# Fitting an antibody to a charged helix and its neighboring loops

A surface that mixes positive, negative and nonpolar groups poses a chemical problem: a binder must displace water from it without leaving buried charges unpaired. The site considered here, a helix and its neighboring loops, belonged to a type I restriction modification DNA specificity domain-containing protein. The binder was an antibody Fv.

Target sequence: MTRYRFDQIAENSTAKKKPEDSDRERYVGLEHLDPGTLEVTRWGAEVTPKGDKLLMKKGDVLFGRRRAYQKKVGIAPFDGIFSAHGMVLRPKADVVDPMFFPFFISSDMFLDEAIRVSVGSLSPTANWKDLRTLEFDLPSPGKQRELAGILSEAESLKGHYRKLLTTCDDVVKSQFGRRRCAA

Starting Fv: VH: QVQLVQSGAEVKKPGSSVKVSCKASGGTSIYYYISWVRQAPGQGLEYLGEVLMFFDYTNYNKKFKGRVTITADKSTSTAYMELSSLRSEDTAVYYCAREDIWTPTGGGPLNYWGQGTMVTVSS VL: DVVMTQSPLSLPVTLGQPASISCRSSQSLVESDGDNDLNWFQQRPGQSPRRLIYKASNRDSGVPDRFSGSGSGTDFTLKISRVEAEDVGVYYCMQSFSVRYTFGQGTKLEIK

Modelled complex:
Amino acid sequence: MTRYRFDQIAENSTAKKKPEDSDRERYVGLEHLDPGTLEVTRWGAEVTPKGDKLLMKKGDVLFGRRRAYQKKVGIAPFDGIFSAHGMVLRPKADVVDPMFFPFFISSDMFLDEAIRVSVGSLSPTANWKDLRTLEFDLPSPGKQRELAGILSEAESLKGHYRKLLTTCDDVVKSQFGRRRCAA
Amino acid sequence: QVQLVQSGAEVKKPGSSVKVSCKASGGTSIYYYISWVRQAPGQGLEYLGEVLMFFDYTNYNKKFKGRVTITADKSTSTAYMELSSLRSEDTAVYYCAREDIWTPTGGGPLNYWGQGTMVTVSS
Amino acid sequence: DVVMTQSPLSLPVTLGQPASISCRSSQSLVESDGDNDLNWFQQRPGQSPRRLIYKASNRDSGVPDRFSGSGSGTDFTLKISRVEAEDVGVYYCMQSFSVRYTFGQGTKLEIK
Repeated sequence: MTRYRFDQIAENSTAKKKPEDSDRERYVGLEHLDPGTLEVTRWGAEVTPKGDKLLMKKGDVLFGRRRAYQKKVGIAPFDGIFSAHGMVLRPKADVVDPMFFPFFISSDMFLDEAIRVSVGSLSPTANWKDLRTLEFDLPSPGKQRELAGILSEAESLKGHYRKLLTTCDDVVKSQFGRRRCAA
Repeated sequence: QVQLVQSGAEVKKPGSSVKVSCKASGGTSIYYYISWVRQAPGQGLEYLGEVLMFFDYTNYNKKFKGRVTITADKSTSTAYMELSSLRSEDTAVYYCAREDIWTPTGGGPLNYWGQGTMVTVSS
Repeated sequence: DVVMTQSPLSLPVTLGQPASISCRSSQSLVESDGDNDLNWFQQRPGQSPRRLIYKASNRDSGVPDRFSGSGSGTDFTLKISRVEAEDVGVYYCMQSFSVRYTFGQGTKLEIK
């Protein structure tokens, strides 16, 4: 375990653009981030978003810093634009393994600290100036790579299980009576 | 069955560049590293760097930073190592090796190796 | 970078006798869970390297049980209980604790 400041672990990408009509299909908002999963399966805007939006690249970690208690973290599914109420985070690969990094940001260790330093009563928001100085103990790069492998398998299995549960729910809802799904 | 198949032997002049390919096939993980290791005649193994397949991340041995470029083509599951400004001291066999995710029975660092590619640098 | 030092660099052994190879790292390779990020590789003449041992003491599938790894922290040992003719080659330790892997110098095992 080695202790690092958050600004030694992550880069906060602040690059922005004014949205164009073609950006509507490549927009991820905070409403598209779901707690408990890193997968982003919904995106887009009905109208061109107003105001500058954050630029994101496929693989970037998207953090819902506004109302941080909602624990919304996702992995960008493509290159595009992200809500200005969020934060685009990239790993500093000399310190954190790129496959481990999304699991670190979505962990309670990170998220509980982000909530603790959030500012505001109605919409508590985690700001980079307060996050950057937080300190975390990280395992060695070798252990991070091992943990990333385990966590990636668990994340994939979780996704399969959720799809099975959704399918079972859909079958139950289409029936007006008792029904059990087989595993 | 994981397999790593490398491109064929090359003879190069000093000052030129070489690009060696490593095509990965088999295995069940979509996330893995391809590492490059070289061995000069009669010498030991020397780590050059790695690429994470399906991400745009690389790490290099600082000794070679600036001359070594490692890339990946996700559509063909092929990694490349390019060494520029070749010198006679770069004459070596260049290996690619794969790191799979850990499982209870295996995985981890450099658990599969390619057949090697001889690169000869001579005037 | 983590420096890996092997001893001996040349190891002539009588067929059927034990062999022992030492590896020392410039820093501890032990994780908080007790795992040691130390690997052993065998390179037979004219062949690619093959991993024998991972996490200091775990044999890979298909590696004969006459090979064993031990040690913790900075000092590690590879043992061959009874050397066979097919064991001729060069043996390398490698640390995977840091992002940039480093090898020992190699130990050439030969039959007397």

Binder residues are marked HC (heavy chain) or LC (light chain) and numbered sequentially along each chain; unmarked residues are the target's. All structures were predicted by computer, and all outcomes were calculated from their interfaces rather than measured. Each trial altered the best design so far, called the baseline.

## The CDR1 loops and the helix

Trial 1 made the change HC I30K in CDR-H1, where the isoleucine had no consistent contact with the target. The predicted effect on binding was favorable. The lysine found no steady partner either, so the contacts did not explain the gain. The change entered the baseline.

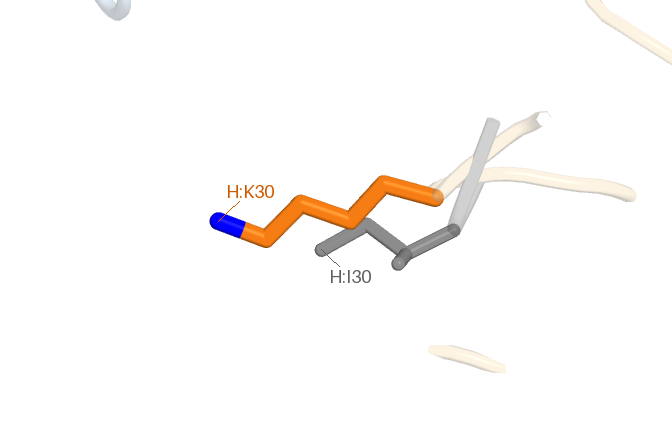
HC I30K, with no target residue near enough to draw; close-ups show the old side chain in gray, the new in orange and target residues in blue. Throughout, dashed lines are the polar contacts of just the one model drawn; the description keeps to bonds found in a majority of the models.

Trial 2 introduced LC D37F in CDR-L1, replacing an aspartate that only grazed Ser140, Gly142 and Lys143. There was reason to expect much stronger binding, and the change was kept. The phenylalanine lay against Gly142 and Lys143, while LC Glu31 gained contact with Pro139 and a hydrogen bond to the Ser140 backbone. Glycine leaves the helix backbone exposed, and a flat ring probably covered it better than a carboxylate, which is costly to strip of water.

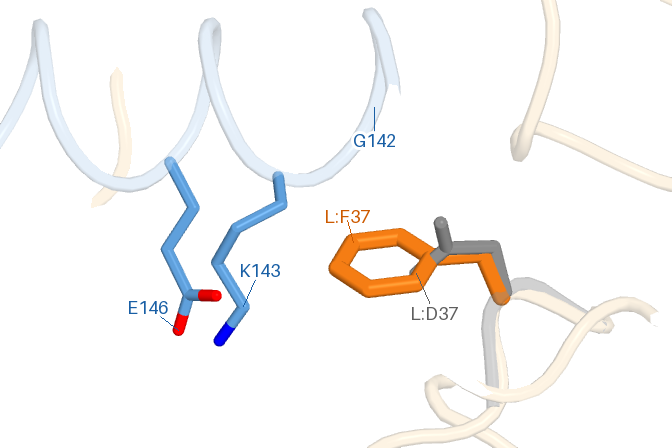
LC D37F beside Gly142, Lys143 and Glu146, with the old binder superimposed on the new pose.

In trial 3, LC D35S removed an aspartate that formed a salt bridge with Lys143 but lay near the like-charged Glu146. In silico, affinity was essentially unaltered, and the baseline stood. The serine scarcely reached Lys143, and LC Asp33 now sat near Glu146. Attraction and repulsion may have shifted by similar amounts.

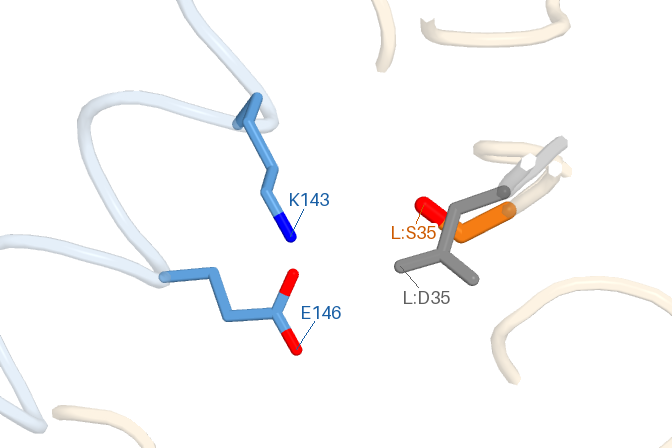
LC D35S with the target's Lys143 and Glu146.

Trial 4 combined HC I101P in CDR-H3 with LC S32Y. The isoleucine had rested on Gly149, and the serine had brushed Met1, Gln175 and Phe176. The pair was predicted to favor binding, and both changes were carried forward. The tyrosine packed against Met1, Pro139 and Lys143, whereas the proline hardly met Gly149. New hydrogen bonds joined HC Lys30 to Ser156 and HC Tyr31 to the Gly149 backbone. Either the added aromatic surface or a repositioned heavy chain could have been responsible.

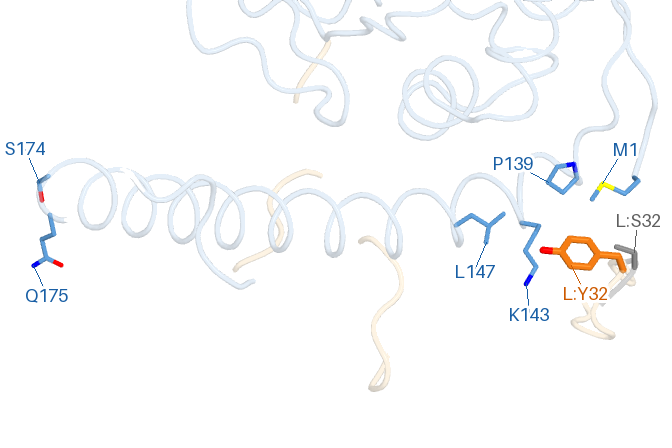
LC S32Y amid Met1, Pro139, Lys143, Leu147, Ser174 and Gln175.

Trial 5, HC K30F, replaced the lysine that now bonded to Ser156. There was reason to expect neither stronger nor weaker binding, so the lysine stayed. The phenylalanine lost the hydrogen bond and only skimmed Met99. That bond was probably worth little, as is common where water competes for the same groups.

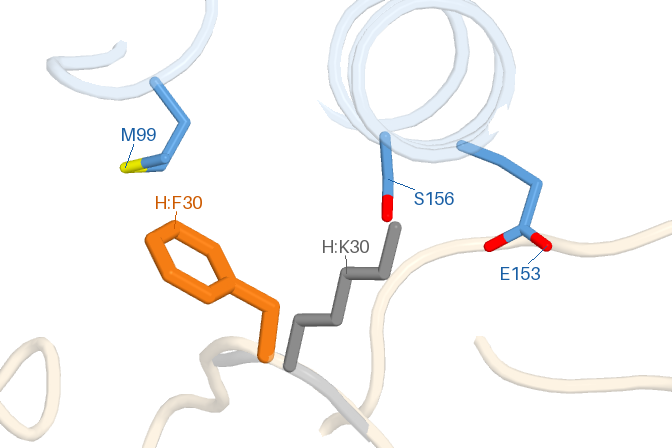
HC K30F with Met99, Glu153 and Ser156.

## Around Arg145 and Met99

Trial 6 tested LC V99L in CDR-L3, where the valine contacted Asp94 and Pro141. Computed affinity stayed about the same, and the valine was retained. The leucine touched Pro141 and Arg145, apparently exchanging one contact for another of similar value.

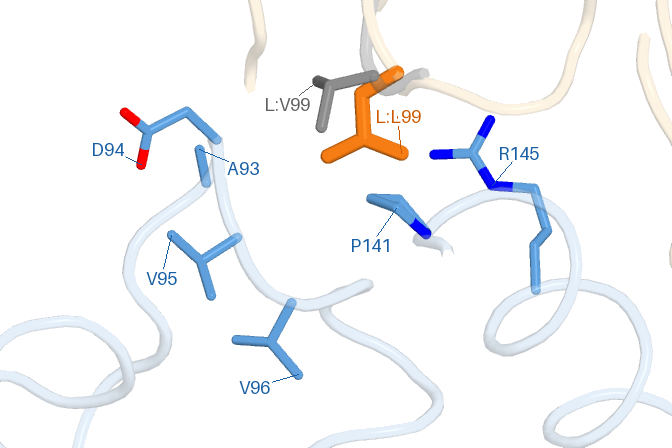
LC V99L among Ala93, Asp94, Val95, Val96, Pro141 and Arg145.

Trial 7 paired HC Y33F with HC E99D. The tyrosine had hydrogen-bonded to Asp97 and leaned on Arg145, with which the glutamate formed a salt bridge. No appreciable effect on binding was predicted, and neither change was kept. The shorter aspartate preserved the bridge, and the phenylalanine lay against Pro98, Met99 and Arg145. Nonpolar contact may have compensated for the missing hydroxyl.

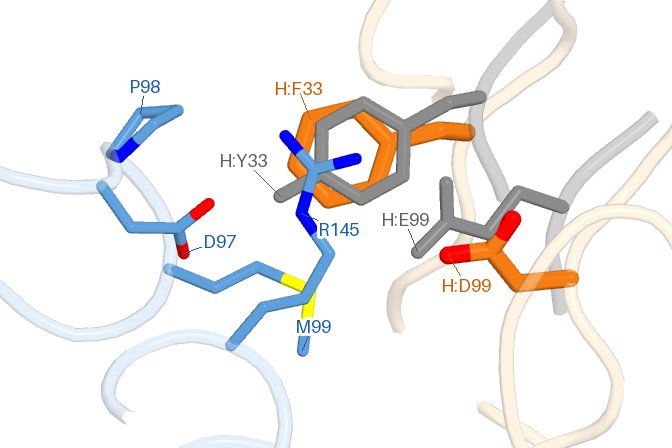
HC Y33F and HC E99D with Asp97, Pro98, Met99 and Arg145.

Trial 8 made HC Y31F and HC Y33N together. HC Tyr31 had touched Met99 and bonded to the Gly149 backbone, while HC Tyr33 engaged Asp97 and Arg145. There was reason to expect weaker binding, so both tyrosines remained. HC Phe31 shifted onto Ser152, Glu153 and Ser156, HC Asn33 hardly reached Arg145, and LC Tyr101 lost its hydrogen bond to that arginine. Given the preceding trial, loss of the ring at HC 33 was a plausible cause, although neither change was tested alone.

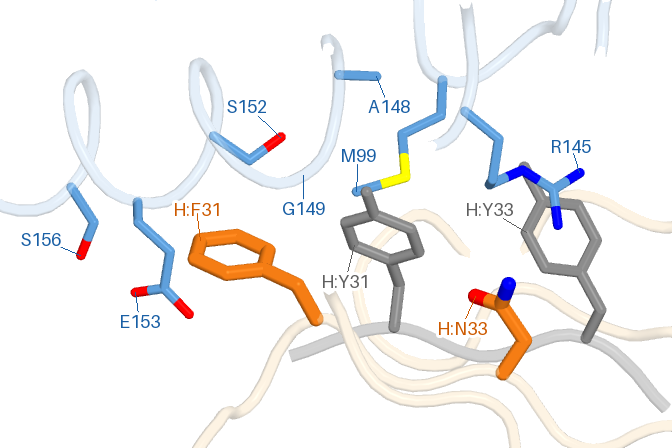
HC Y31F and HC Y33N with Met99, Arg145 and nearby helix residues, including Gly149, Ser152, Glu153 and Ser156.

## The Gly59 patch and the start of the helix

Trial 9 joined HC F55D in CDR-H2 to LC D35Q. The phenylalanine had covered Gly59 and Met99, and the aspartate had paired with Lys143. In silico, the combination lowered affinity, and it was set aside. HC Asp55 made only glancing contact with Lys58 and Gly59, as did LC Gln35 with Lys143 and Glu146. The hydrogen bonds from HC Lys30 and HC Tyr31 also disappeared. Because serine had been tolerated at LC 35, trading the ring for a charge seemed the likelier cause, though the glutamine could have contributed.

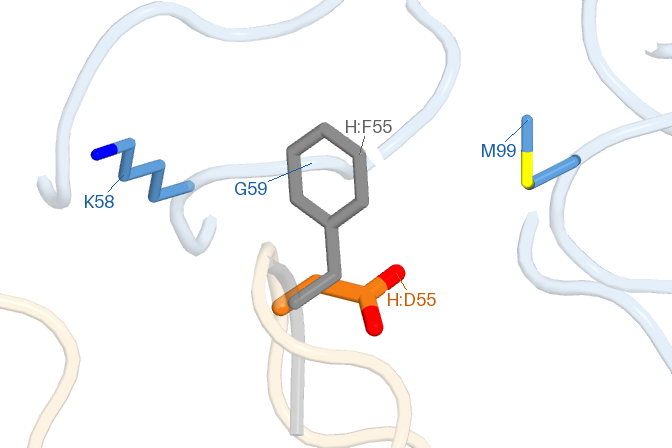
HC F55D beside Lys58, Gly59 and Met99.

Trial 10 combined LC D33W with LC F97N. The aspartate had formed a salt bridge with Lys143; the phenylalanine had rested on Ser140 and shared a backbone hydrogen bond with Gly142. The predicted effect was neutral, leaving the baseline unchanged. The tryptophan spread over Met1, Pro139 and Lys143, and the asparagine bonded to Ser140 while keeping the backbone link. LC Glu31, however, lost its hold on Pro139 and Ser140, so gains and losses may have canceled.

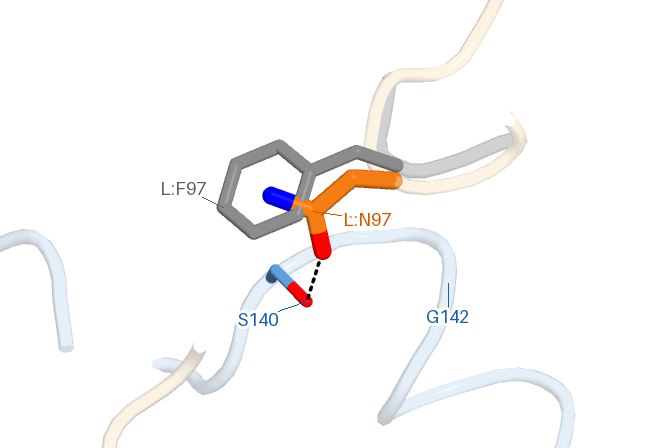
LC F97N with Ser140 and Gly142.

In trial 11, HC F55T and LC F37D removed the ring lying on Gly59 and Met99 and the ring lying on Gly142 and Lys143. Binding was expected to be weaker, and both phenylalanines were retained. The threonine reached Gly59 but not Met99, and the aspartate again made only marginal contact. Reversing the change from trial 2 probably explained much of the loss, leaving the threonine's share unknown.

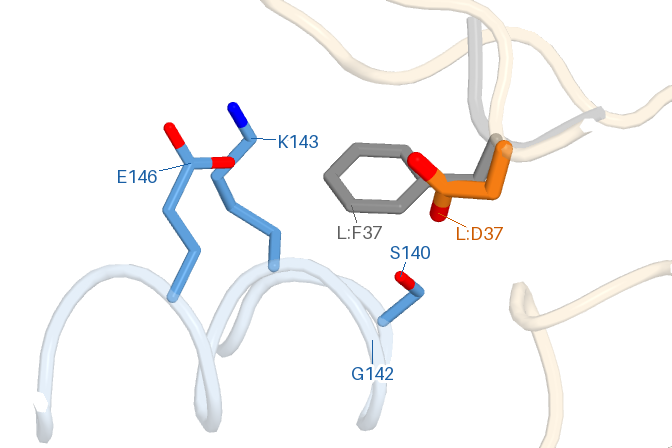
LC F37D with Ser140, Gly142, Lys143 and Glu146.

## Along the helix face

Trial 12, HC P101Q, replaced the proline that lightly touched Gly149. In silico, affinity did not appreciably move, and the proline stayed. The glutamine settled against Gly149 and hydrogen-bonded to its backbone and to Glu153. These bonds may only have repaid the cost of dehydrating and ordering a flexible side chain.

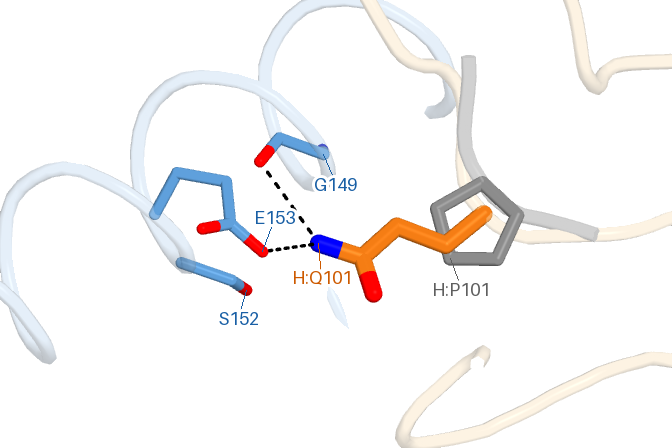
HC P101Q with Gly149, Ser152 and Glu153.

Trial 13 changed the same proline through HC P101N and added LC R100K, replacing an arginine that formed a salt bridge with Asp94. The prediction for binding was unfavorable, and the pair was dropped. The asparagine bonded to Glu153, but the lysine had no stable partner, and HC Lys30 and HC Tyr31 lost their hydrogen bonds. Since an amide had been tolerated at HC 101, the missing bridge was a reasonable but unproven explanation: lysine lacks arginine's reach and broad bonding edge.

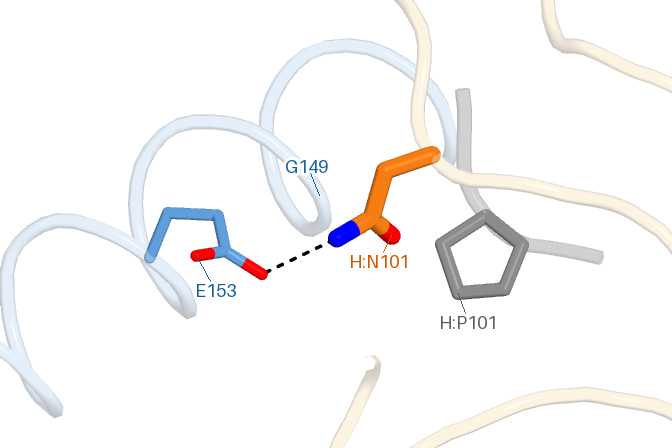
HC P101N with Gly149 and Glu153.

Trial 14 made HC W102N, removing a tryptophan that lay against Glu146. There was reason to expect about equal binding, so the baseline held. The asparagine contacted Gly149 and Ile150 and bonded to the Gly149 backbone, while the hydrogen bonds from HC Lys30 and HC Tyr31 were again lost. The loop apparently had alternative, comparable ways to meet the helix.

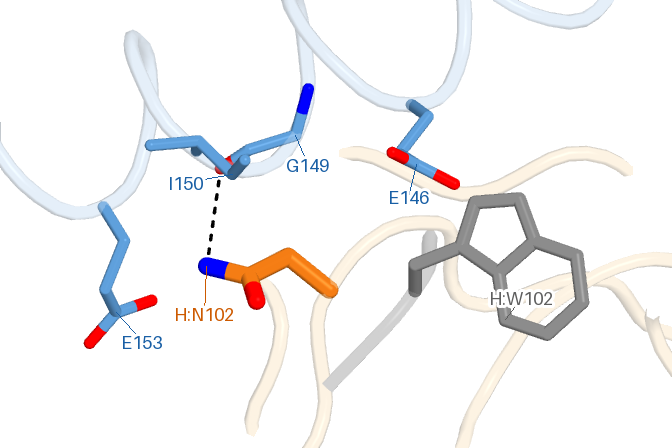
HC W102N with Glu146, Gly149, Ile150 and Glu153.

Trial 15, LC F37Y, added a hydroxyl to the ring covering Gly142 and Lys143. Computed affinity was about the same, and the phenylalanine remained. The tyrosine preserved the packing and hydrogen-bonded to Lys143 and Glu146, suggesting that the ring itself supplied most of the benefit at this position.

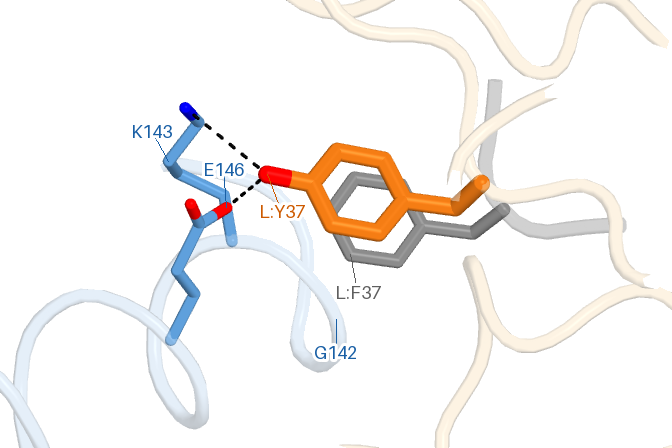
LC F37Y with Gly142, Lys143 and Glu146.

## The interface as a whole

The best design was that of trial 4, carrying HC I30K, HC I101P, LC S32Y and LC D37F. Its interface was modeled with confidence, and its predicted binding was far better than that of the starting Fv.

Final Fv: VH: QVQLVQSGAEVKKPGSSVKVSCKASGGTSKYYYISWVRQAPGQGLEYLGEVLMFFDYTNYNKKFKGRVTITADKSTSTAYMELSSLRSEDTAVYYCAREDPWTPTGGGPLNYWGQGTMVTVSS VL: DVVMTQSPLSLPVTLGQPASISCRSSQSLVEYDGDNFLNWFQQRPGQSPRRLIYKASNRDSGVPDRFSGSGSGTDFTLKISRVEAEDVGVYYCMQSFSVRYTFGQGTKLEIK

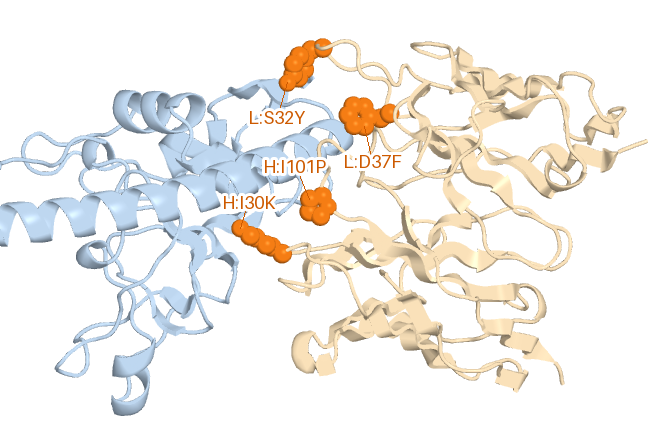
The final complex, with the target in pale blue, the binder in pale orange and side chains that differ from the start as orange spheres.

The predictions most clearly favored an aromatic ring, phenylalanine or tyrosine, at LC 37 over Gly142 and Lys143. They also preferred lysine to isoleucine at HC 30, although phenylalanine served about as well. Paired changes gave more tentative support to rings at LC 32, HC 33 and HC 55, and to arginine at LC 100 opposite Asp94.

The favored model also matched the helix's charges: HC Glu50 and HC Glu99 met Arg145, LC Asp33 and LC Asp35 met Lys143, and LC Lys55 met Glu146. Alternatives were tolerated at LC 35, LC 99, HC 101 and HC 102, and extra hydrogen bonds did not reliably help. Overall, the predictions favored keeping aromatic cover beside these charge pairs and avoiding small polar replacements at HC 33, HC 55 and, above all, LC 37.